# Fitting a helical minibinder to an IrrE-like domain

How do you cover exposed aromatic and aliphatic side chains without stranding the charges and backbone polar groups beside them? That is the problem posed by this site on an IrrE N-terminal-like domain-containing protein from Bacteroidota. Every structure and binding outcome here is a computer prediction, not a measurement.

The target sequence: MTTTNSTTLIQGITQFIKSIGIPVVFDTITEETFVPGILINKGTLVVDESRLLYPGDLLHEAGHIAVAFPADREMMYGNVGAMTEKNQSDGEEMMAIAWSYAACVHLNIDPAIVFHPHGYKGSSEWYIEQYTAGNMLYLPLLQWGGFCYDAVNAGKNGAQPFPQMIRWLRE

The starting binder, 80 residues long: MSKEIKKLVKAIKELMKKLKEIKEKSDKKDKYHIEKLLDEIEIFISEAVSKNNAEELKYIQAFAKQVINIFEKRLKKQKQ

This is the structural model for those sequences.
Amino acid sequence: MTTTNSTTLIQGITQFIKSIGIPVVFDTITEETFVPGILINKGTLVVDESRLLYPGDLLHEAGHIAVAFPADREMMYGNVGAMTEKNQSDGEEMMAIAWSYAACVHLNIDPAIVFHPHGYKGSSEWYIEQYTAGNMLYLPLLQWGGFCYDAVNAGKNGAQPFPQMIRWLRE
Amino acid sequence: MSKEIKKLVKAIKELMKKLKEIKEKSDKKDKYHIEKLLDEIEIFISEAVSKNNAEELKYIQAFAKQVINIFEKRLKKQKQ
Repeated sequence: MTTTNSTTLIQGITQFIKSIGIPVVFDTITEETFVPGILINKGTLVVDESRLLYPGDLLHEAGHIAVAFPADREMMYGNVGAMTEKNQSDGEEMMAIAWSYAACVHLNIDPAIVFHPHGYKGSSEWYIEQYTAGNMLYLPLLQWGGFCYDAVNAGKNGAQPFPQMIRWLRE
Repeated sequence: MSKEIKKLVKAIKELMKKLKEIKEKSDKKDKYHIEKLLDEIEIFISEAVSKNNAEELKYIQAFAKQVINIFEKRLKKQKQ
């Protein structure tokens, strides 16, 4: 049961990521990666299914690509959002977290798939608590990035507020 | 540095003082998260000031207000 659920989940996640304009390639990853089974190569998400342990990591890494400006994506390589901070600031991590939550809502999947116990420096449960309580953490940053509206601006623009998104990629 | 930018930085710094007061009353887990958020706000301010970008500072101010609201509500629920 779990193998079939994992395959369907990976397919759904990668189909969404492709649909918003982020390239996804399934291939063998021979180098070590901090995020098992995932490597960013010039803004392309390379997935090695044989090494992938946490399908939700696909959304987190896609979130980092998404919140980067287009020119910066072409320079992205490796793993971002982990403890390394190679291609991100803490502000980009905060945006990617809110982006990832919106993606969970969009895909109708359990946020614990992204905010799993083996990530986020032990804060996964805390993030789930905030969003479940209706505390739309980091929303002002994501709105600043042009991805969504808070309730006030959604009303002004005839749109639905976060976690509904008006855009998935930073322009 | 423009007068608008100086005013915004001062306003954000006052919000950070309030957030520090909330931190001191908060439990261990919330203290950890507040500390990280304070550090990031400092970085956001520095970056916005270096760009002379008042609009970015307005978003940073909104972010600081959100953080205060979240942790004030958590503090009230935990204790009186």

The binder meets the target with its second and third helices. Each candidate carries substitutions in the binder and is compared with the current lead, initially the starting design.

## 1. R74F

Binder Arg74, on helix 3, forms a salt bridge with target Glu129. With phenylalanine there, the candidate ranks far lower. No reliable binding pose emerges, plausibly because a neutral ring cannot replace the charge pairing.

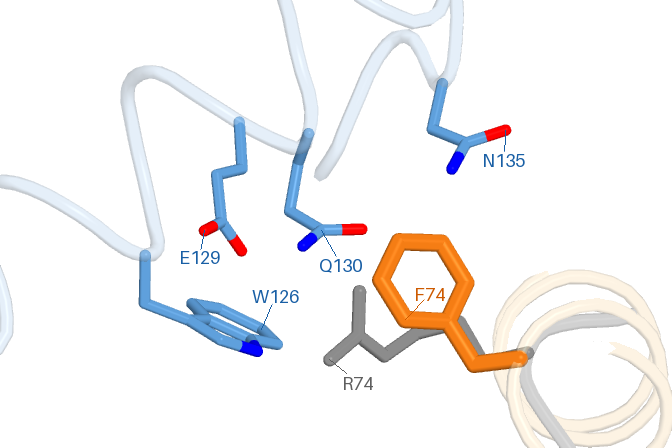
R74F overlaid on the earlier pose near target Trp126 and Glu129, with the old side chain gray, the new one orange and target residues blue. These views use one predicted model apiece and draw its polar contacts as dashes; the description keeps to bonds found in a majority of the models.

## 2. F63S and F71Y

On helix 3, binder Phe63 rests against target Met94, Tyr138 and Leu141, while binder Phe71 meets target Trp126. Together the substitutions are predicted to be very harmful, leaving the pose uncertain. Serine gives up much nonpolar surface, but the hydroxyl added by tyrosine could also contribute.

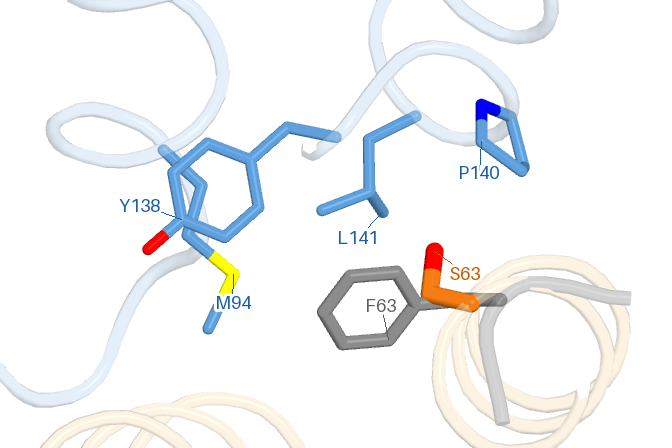
F63S beside target Met94, Tyr138, Pro140 and Leu141.

## 3. E56F

Binder Glu56, early in helix 3, lies against target Trp144. The phenylalanine candidate ranks far higher and becomes the current lead. Its ring keeps that contact, and binder Glu55 now reaches the same tryptophan. The indole probably suits this nonpolar partner better than a carboxylate, which prefers water.

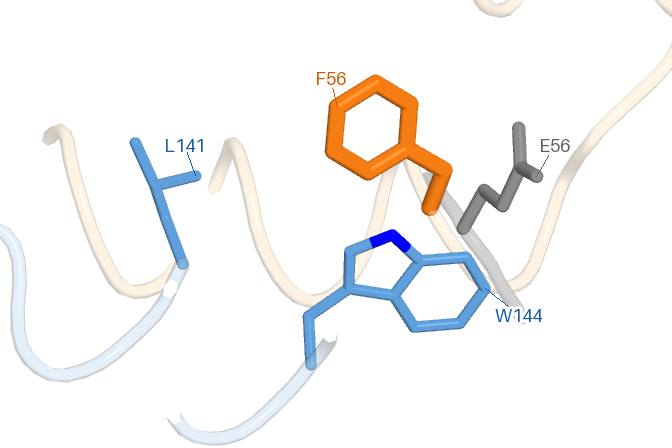
E56F with target Leu141 and Trp144.

## 4. F56L

Leucine now replaces the binder ring that meets target Trp144. The change is predicted to be harmless but brings no gain, so phenylalanine stays. Leucine still touches the tryptophan, although binder Glu55 no longer does. Aromaticity appears to be optional here.

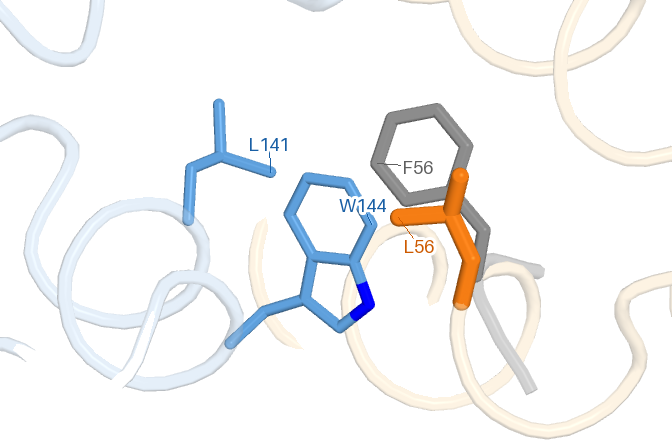
F56L next to target Leu141 and Trp144.

## 5. N53Y

Binder Asn53 sits in a loop and only grazes target Trp144. Tyrosine ranks lower and is dropped. It finds no lasting partner on the target, and the contacts offer little explanation for the decline.

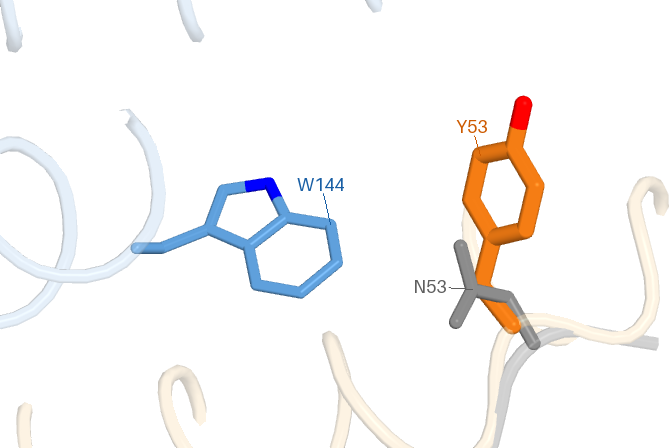
N53Y near target Trp144.

## 6. L37N

In the current lead, binder Leu37 on helix 2 leans on target Tyr138. Asparagine is predicted to be very harmful. It scarcely reaches the ring, suggesting that a short polar amide covers it poorly. Binder Phe63 gains contact with target Met94, but binder Glu40 also comes close to the like-charged target Asp90.

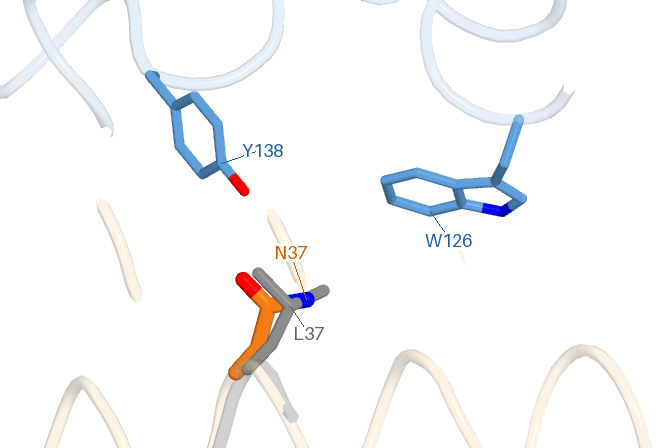
L37N with target Trp126 and Tyr138.

## 7. Y59R

Binder Tyr59, on helix 3, lies against target Gln143 and Trp144. Arginine ranks far lower, with no dependable pose. Although arginine can stack on tryptophan, this spot seems to favor a neutral ring over a flexible, charged chain.

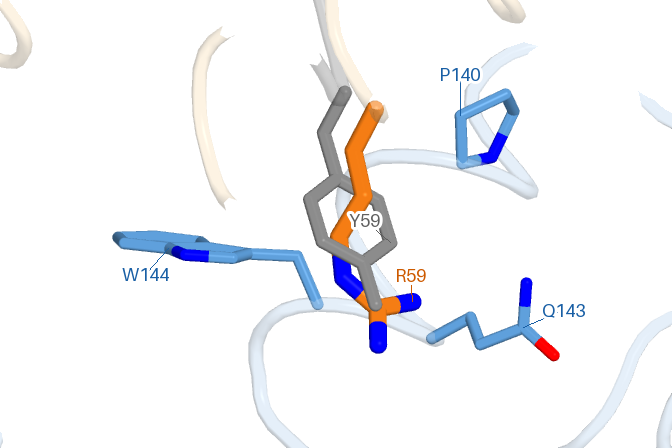
Y59R beside target Pro140, Gln143 and Trp144.

## 8. I43M

Binder Ile43, on helix 2, has no persistent contact with the target. Methionine is predicted to be helpful, and this candidate takes over as the current lead. It makes no consistent contact in this comparison either, but binder Glu40 now settles against target Tyr138. The benefit may be indirect, perhaps because methionine fits a helix more readily.

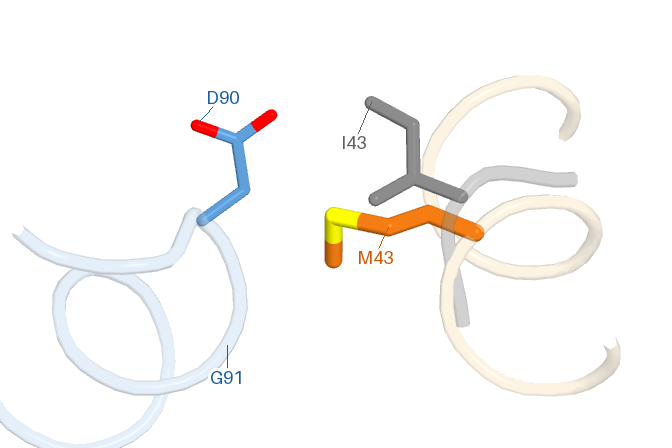
I43M near target Asp90 and Gly91.

## 9. F44W

Binder Phe44, on helix 2, covers target Gly91 and Leu141. Enlarging it to tryptophan ranks far lower. The indole also reaches target Met94, but binder Glu40 leaves target Tyr138, and binder Gln66 loses its hydrogen bond to the backbone of target Asn135. The extra bulk may disturb how both helices sit.

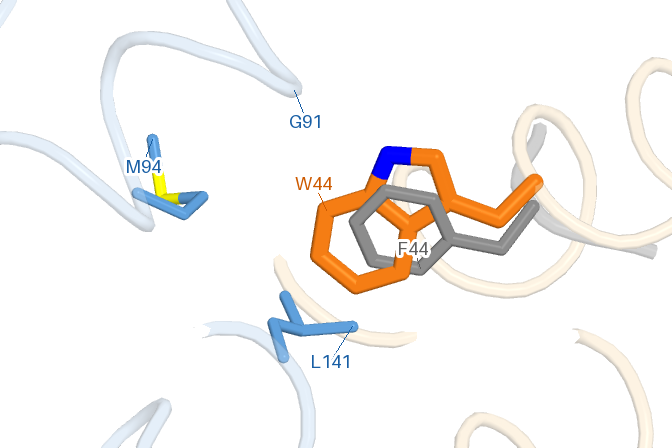
F44W among target Gly91, Met94 and Leu141.

## 10. Q66I

From helix 3, binder Gln66 hydrogen-bonds to the backbone of target Asn135, Met136 and Tyr138 and touches target Pro140. Isoleucine is predicted to be very harmful. It keeps the proline contact, which binder Tyr59 now shares, but its side chain cannot hydrogen-bond. The loop's backbone is probably left without a polar partner.

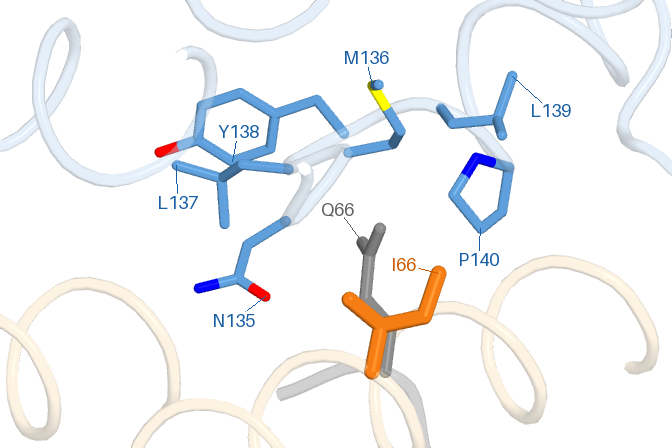
Q66I along the target stretch from Asn135 to Pro140.

## 11. F56I

Isoleucine takes the place of binder Phe56 against target Trp144. This candidate ranks far lower. The tryptophan contact survives, but the Glu40 contact with target Tyr138 and the Gln66 bond to target Asn135 disappear from the binder's interface. Since leucine is tolerated, shape is the likely cause: isoleucine branches at its beta carbon, close to the helix backbone.

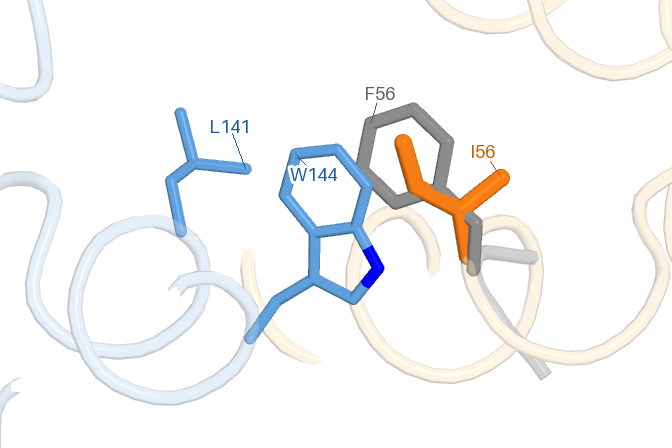
F56I with target Leu141 and Trp144.

## 12. F44L and K58E

Binder Phe44 touches target Gly91 and Leu141, while binder Lys58 on helix 3 has no regular target partner. The pair ranks higher, and both substitutions enter the current lead. Leu44 meets target Met94 and Leu141, binder Phe63 gains contact with that same target leucine, and Glu58 stays out of the interface. A smaller side chain at 44 may allow a closer fit, though the charge reversal could also contribute.

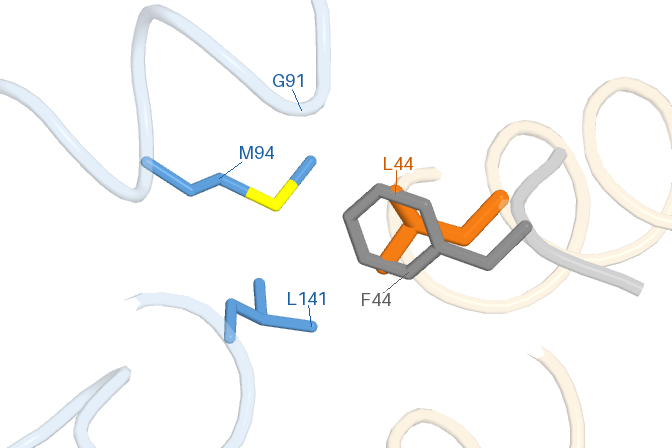
F44L among target Gly91, Met94 and Leu141.

## 13. K36N

Binder Lys36, on helix 2, donates a hydrogen bond to target Ser123. Asparagine leaves the ranking essentially unchanged, and lysine is kept. The shorter side chain loses touch with the target, so that bond seems to contribute little.

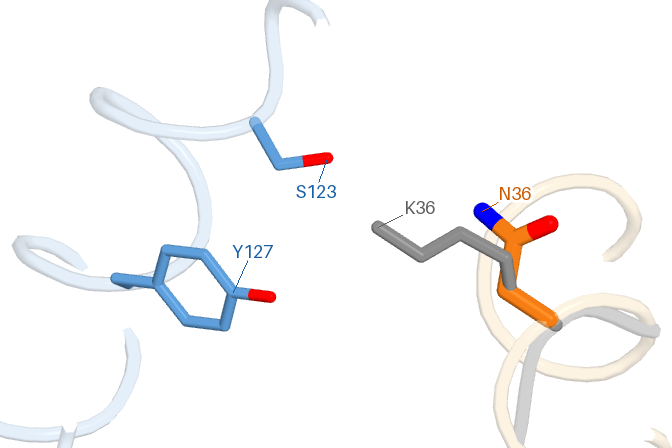
K36N near target Ser123 and Tyr127.

## 14. L44I

Binder Leu44, which contacts target Met94 and Leu141, becomes its isomer. The swap is predicted to be very harmful. Isoleucine trades target Met94 for Pro140, while binder Gln66 loses its bond to target Asn135 and its contact with Leu137. Beta branching again appears to give a poor fit.

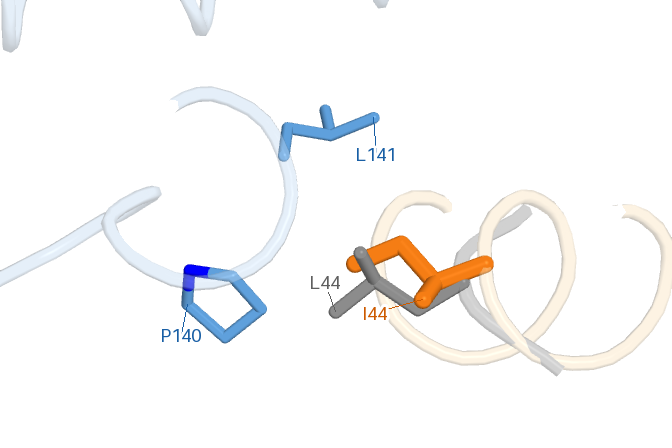
L44I beside target Pro140 and Leu141, with the old binder overlaid on the new pose.

## 15. A62Q

Binder Ala62, on helix 3, sits against target Pro140. Glutamine is predicted to be harmless, without improving on the current lead, which keeps alanine. The proline contact persists, suggesting there is room for a longer side chain but little to gain from this one.

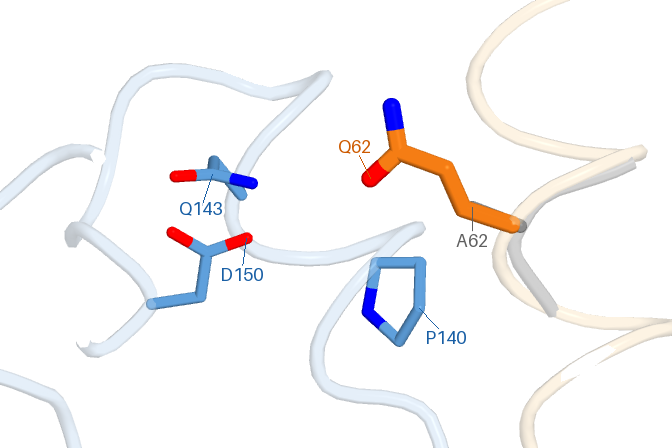
A62Q with target Pro140, Gln143 and Asp150.

## 16. Y59K and F71M

Binder Tyr59 meets target Gln143 and Trp144, and binder Phe71 meets target Trp126. With both replaced, the candidate ranks far lower. Met71 retains its partner, but the binder shifts, and Lys59 forms a salt bridge with target Asp150 and a hydrogen bond with target Asn153. Among other rearrangements, binder Lys29 loses its salt bridge to target Glu129. The arginine result makes position 59 a suspect, although methionine's effect cannot be separated out.

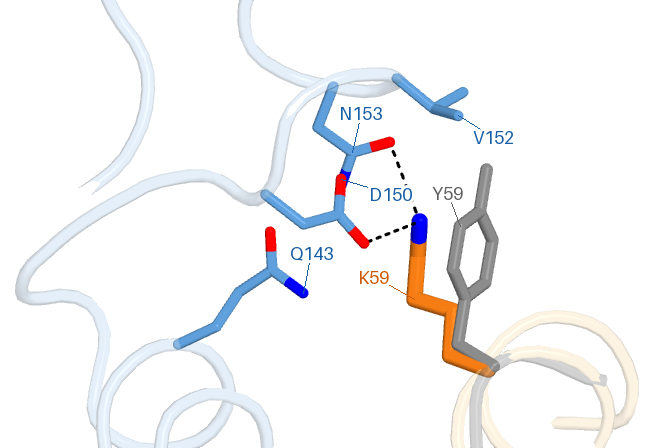
Y59K near target Gln143, Asp150 and Asn153, with the old binder overlaid on the new pose.

## 17. E47W

Binder Glu47, on helix 2, just brushes target Gln88 and Gly91. Tryptophan ranks about level and is not adopted. It spreads across target Asn87, Gln88, Gly91 and Trp144, but binder Leu37, Phe63 and Gln66 lose contact with target Tyr138, Leu141 and Leu137, respectively. The gains and losses may cancel.

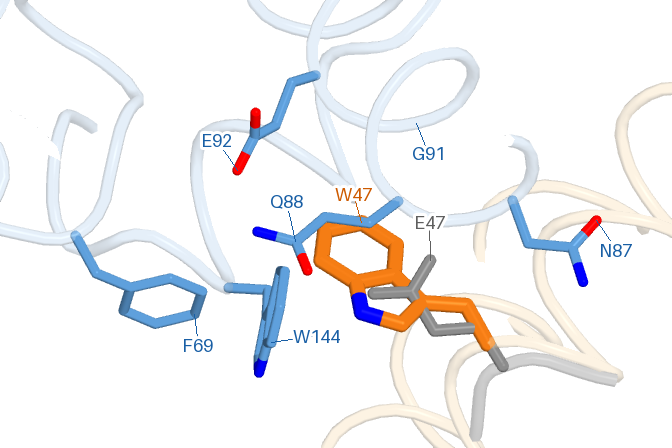
E47W beside target Asn87, Gln88, Gly91 and Trp144.

## 18. H33A and L44P

On helix 2, binder His33 touches target Trp126, and binder Leu44 touches target Met94 and Leu141. The combination is predicted to be very harmful, and no convincing pose results. Proline can break a helix and alanine removes a ring contact, so either could be responsible.

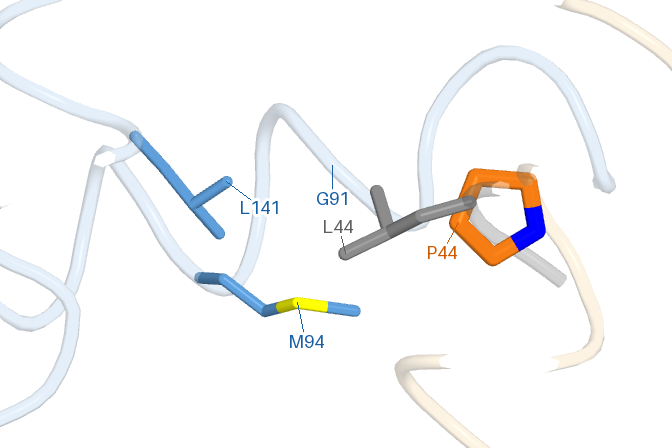
L44P overlaid on the earlier pose near target Gly91, Met94 and Leu141.

## What this target wants

The best design is candidate 12, carrying I43M, F44L, E56F and K58E. It ranks far higher than the start and has a confidently predicted interface, in which binder Met43 does touch target Asp90.

Its sequence: MSKEIKKLVKAIKELMKKLKEIKEKSDKKDKYHIEKLLDEIEMLISEAVSKNNAEFLEYIQAFAKQVINIFEKRLKKQKQ

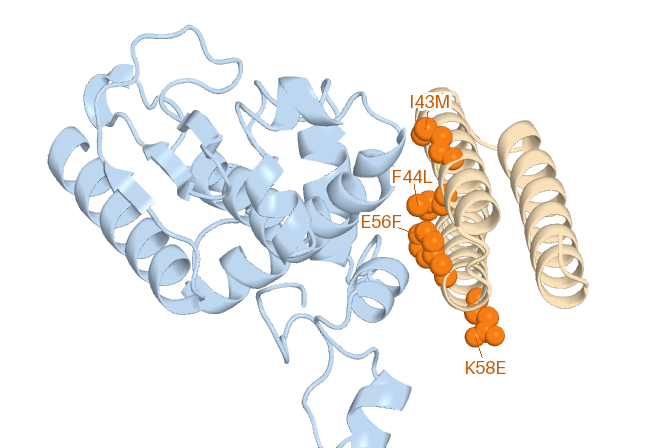
The final complex, with the target pale blue, the binder pale orange and side chains that differ from the start as orange spheres.

The predictions favor nonpolar side chains of the right shape. At the Trp144 end of the target site, that means phenylalanine or leucine at binder position 56 and tyrosine at 59. Over target Met94, Tyr138 and Leu141, they favor binder Leu37, Leu44 and probably Phe63, with methionine nearby at 43. Binder His33 and Phe71 cover target Trp126, though neither is tested alone.

The favored polar anchors are binder Gln66, whose amide pairs with the target's loop backbone, and binder Arg74, opposite target Glu129. Binder positions 36, 47 and 62 tolerate the substitutions tried.

The predictions argue against isoleucine at binder positions 44 and 56, tryptophan at 44, tyrosine at 53, a short polar residue at 37, a positive charge at 59, and a hydrophobic replacement for either polar anchor.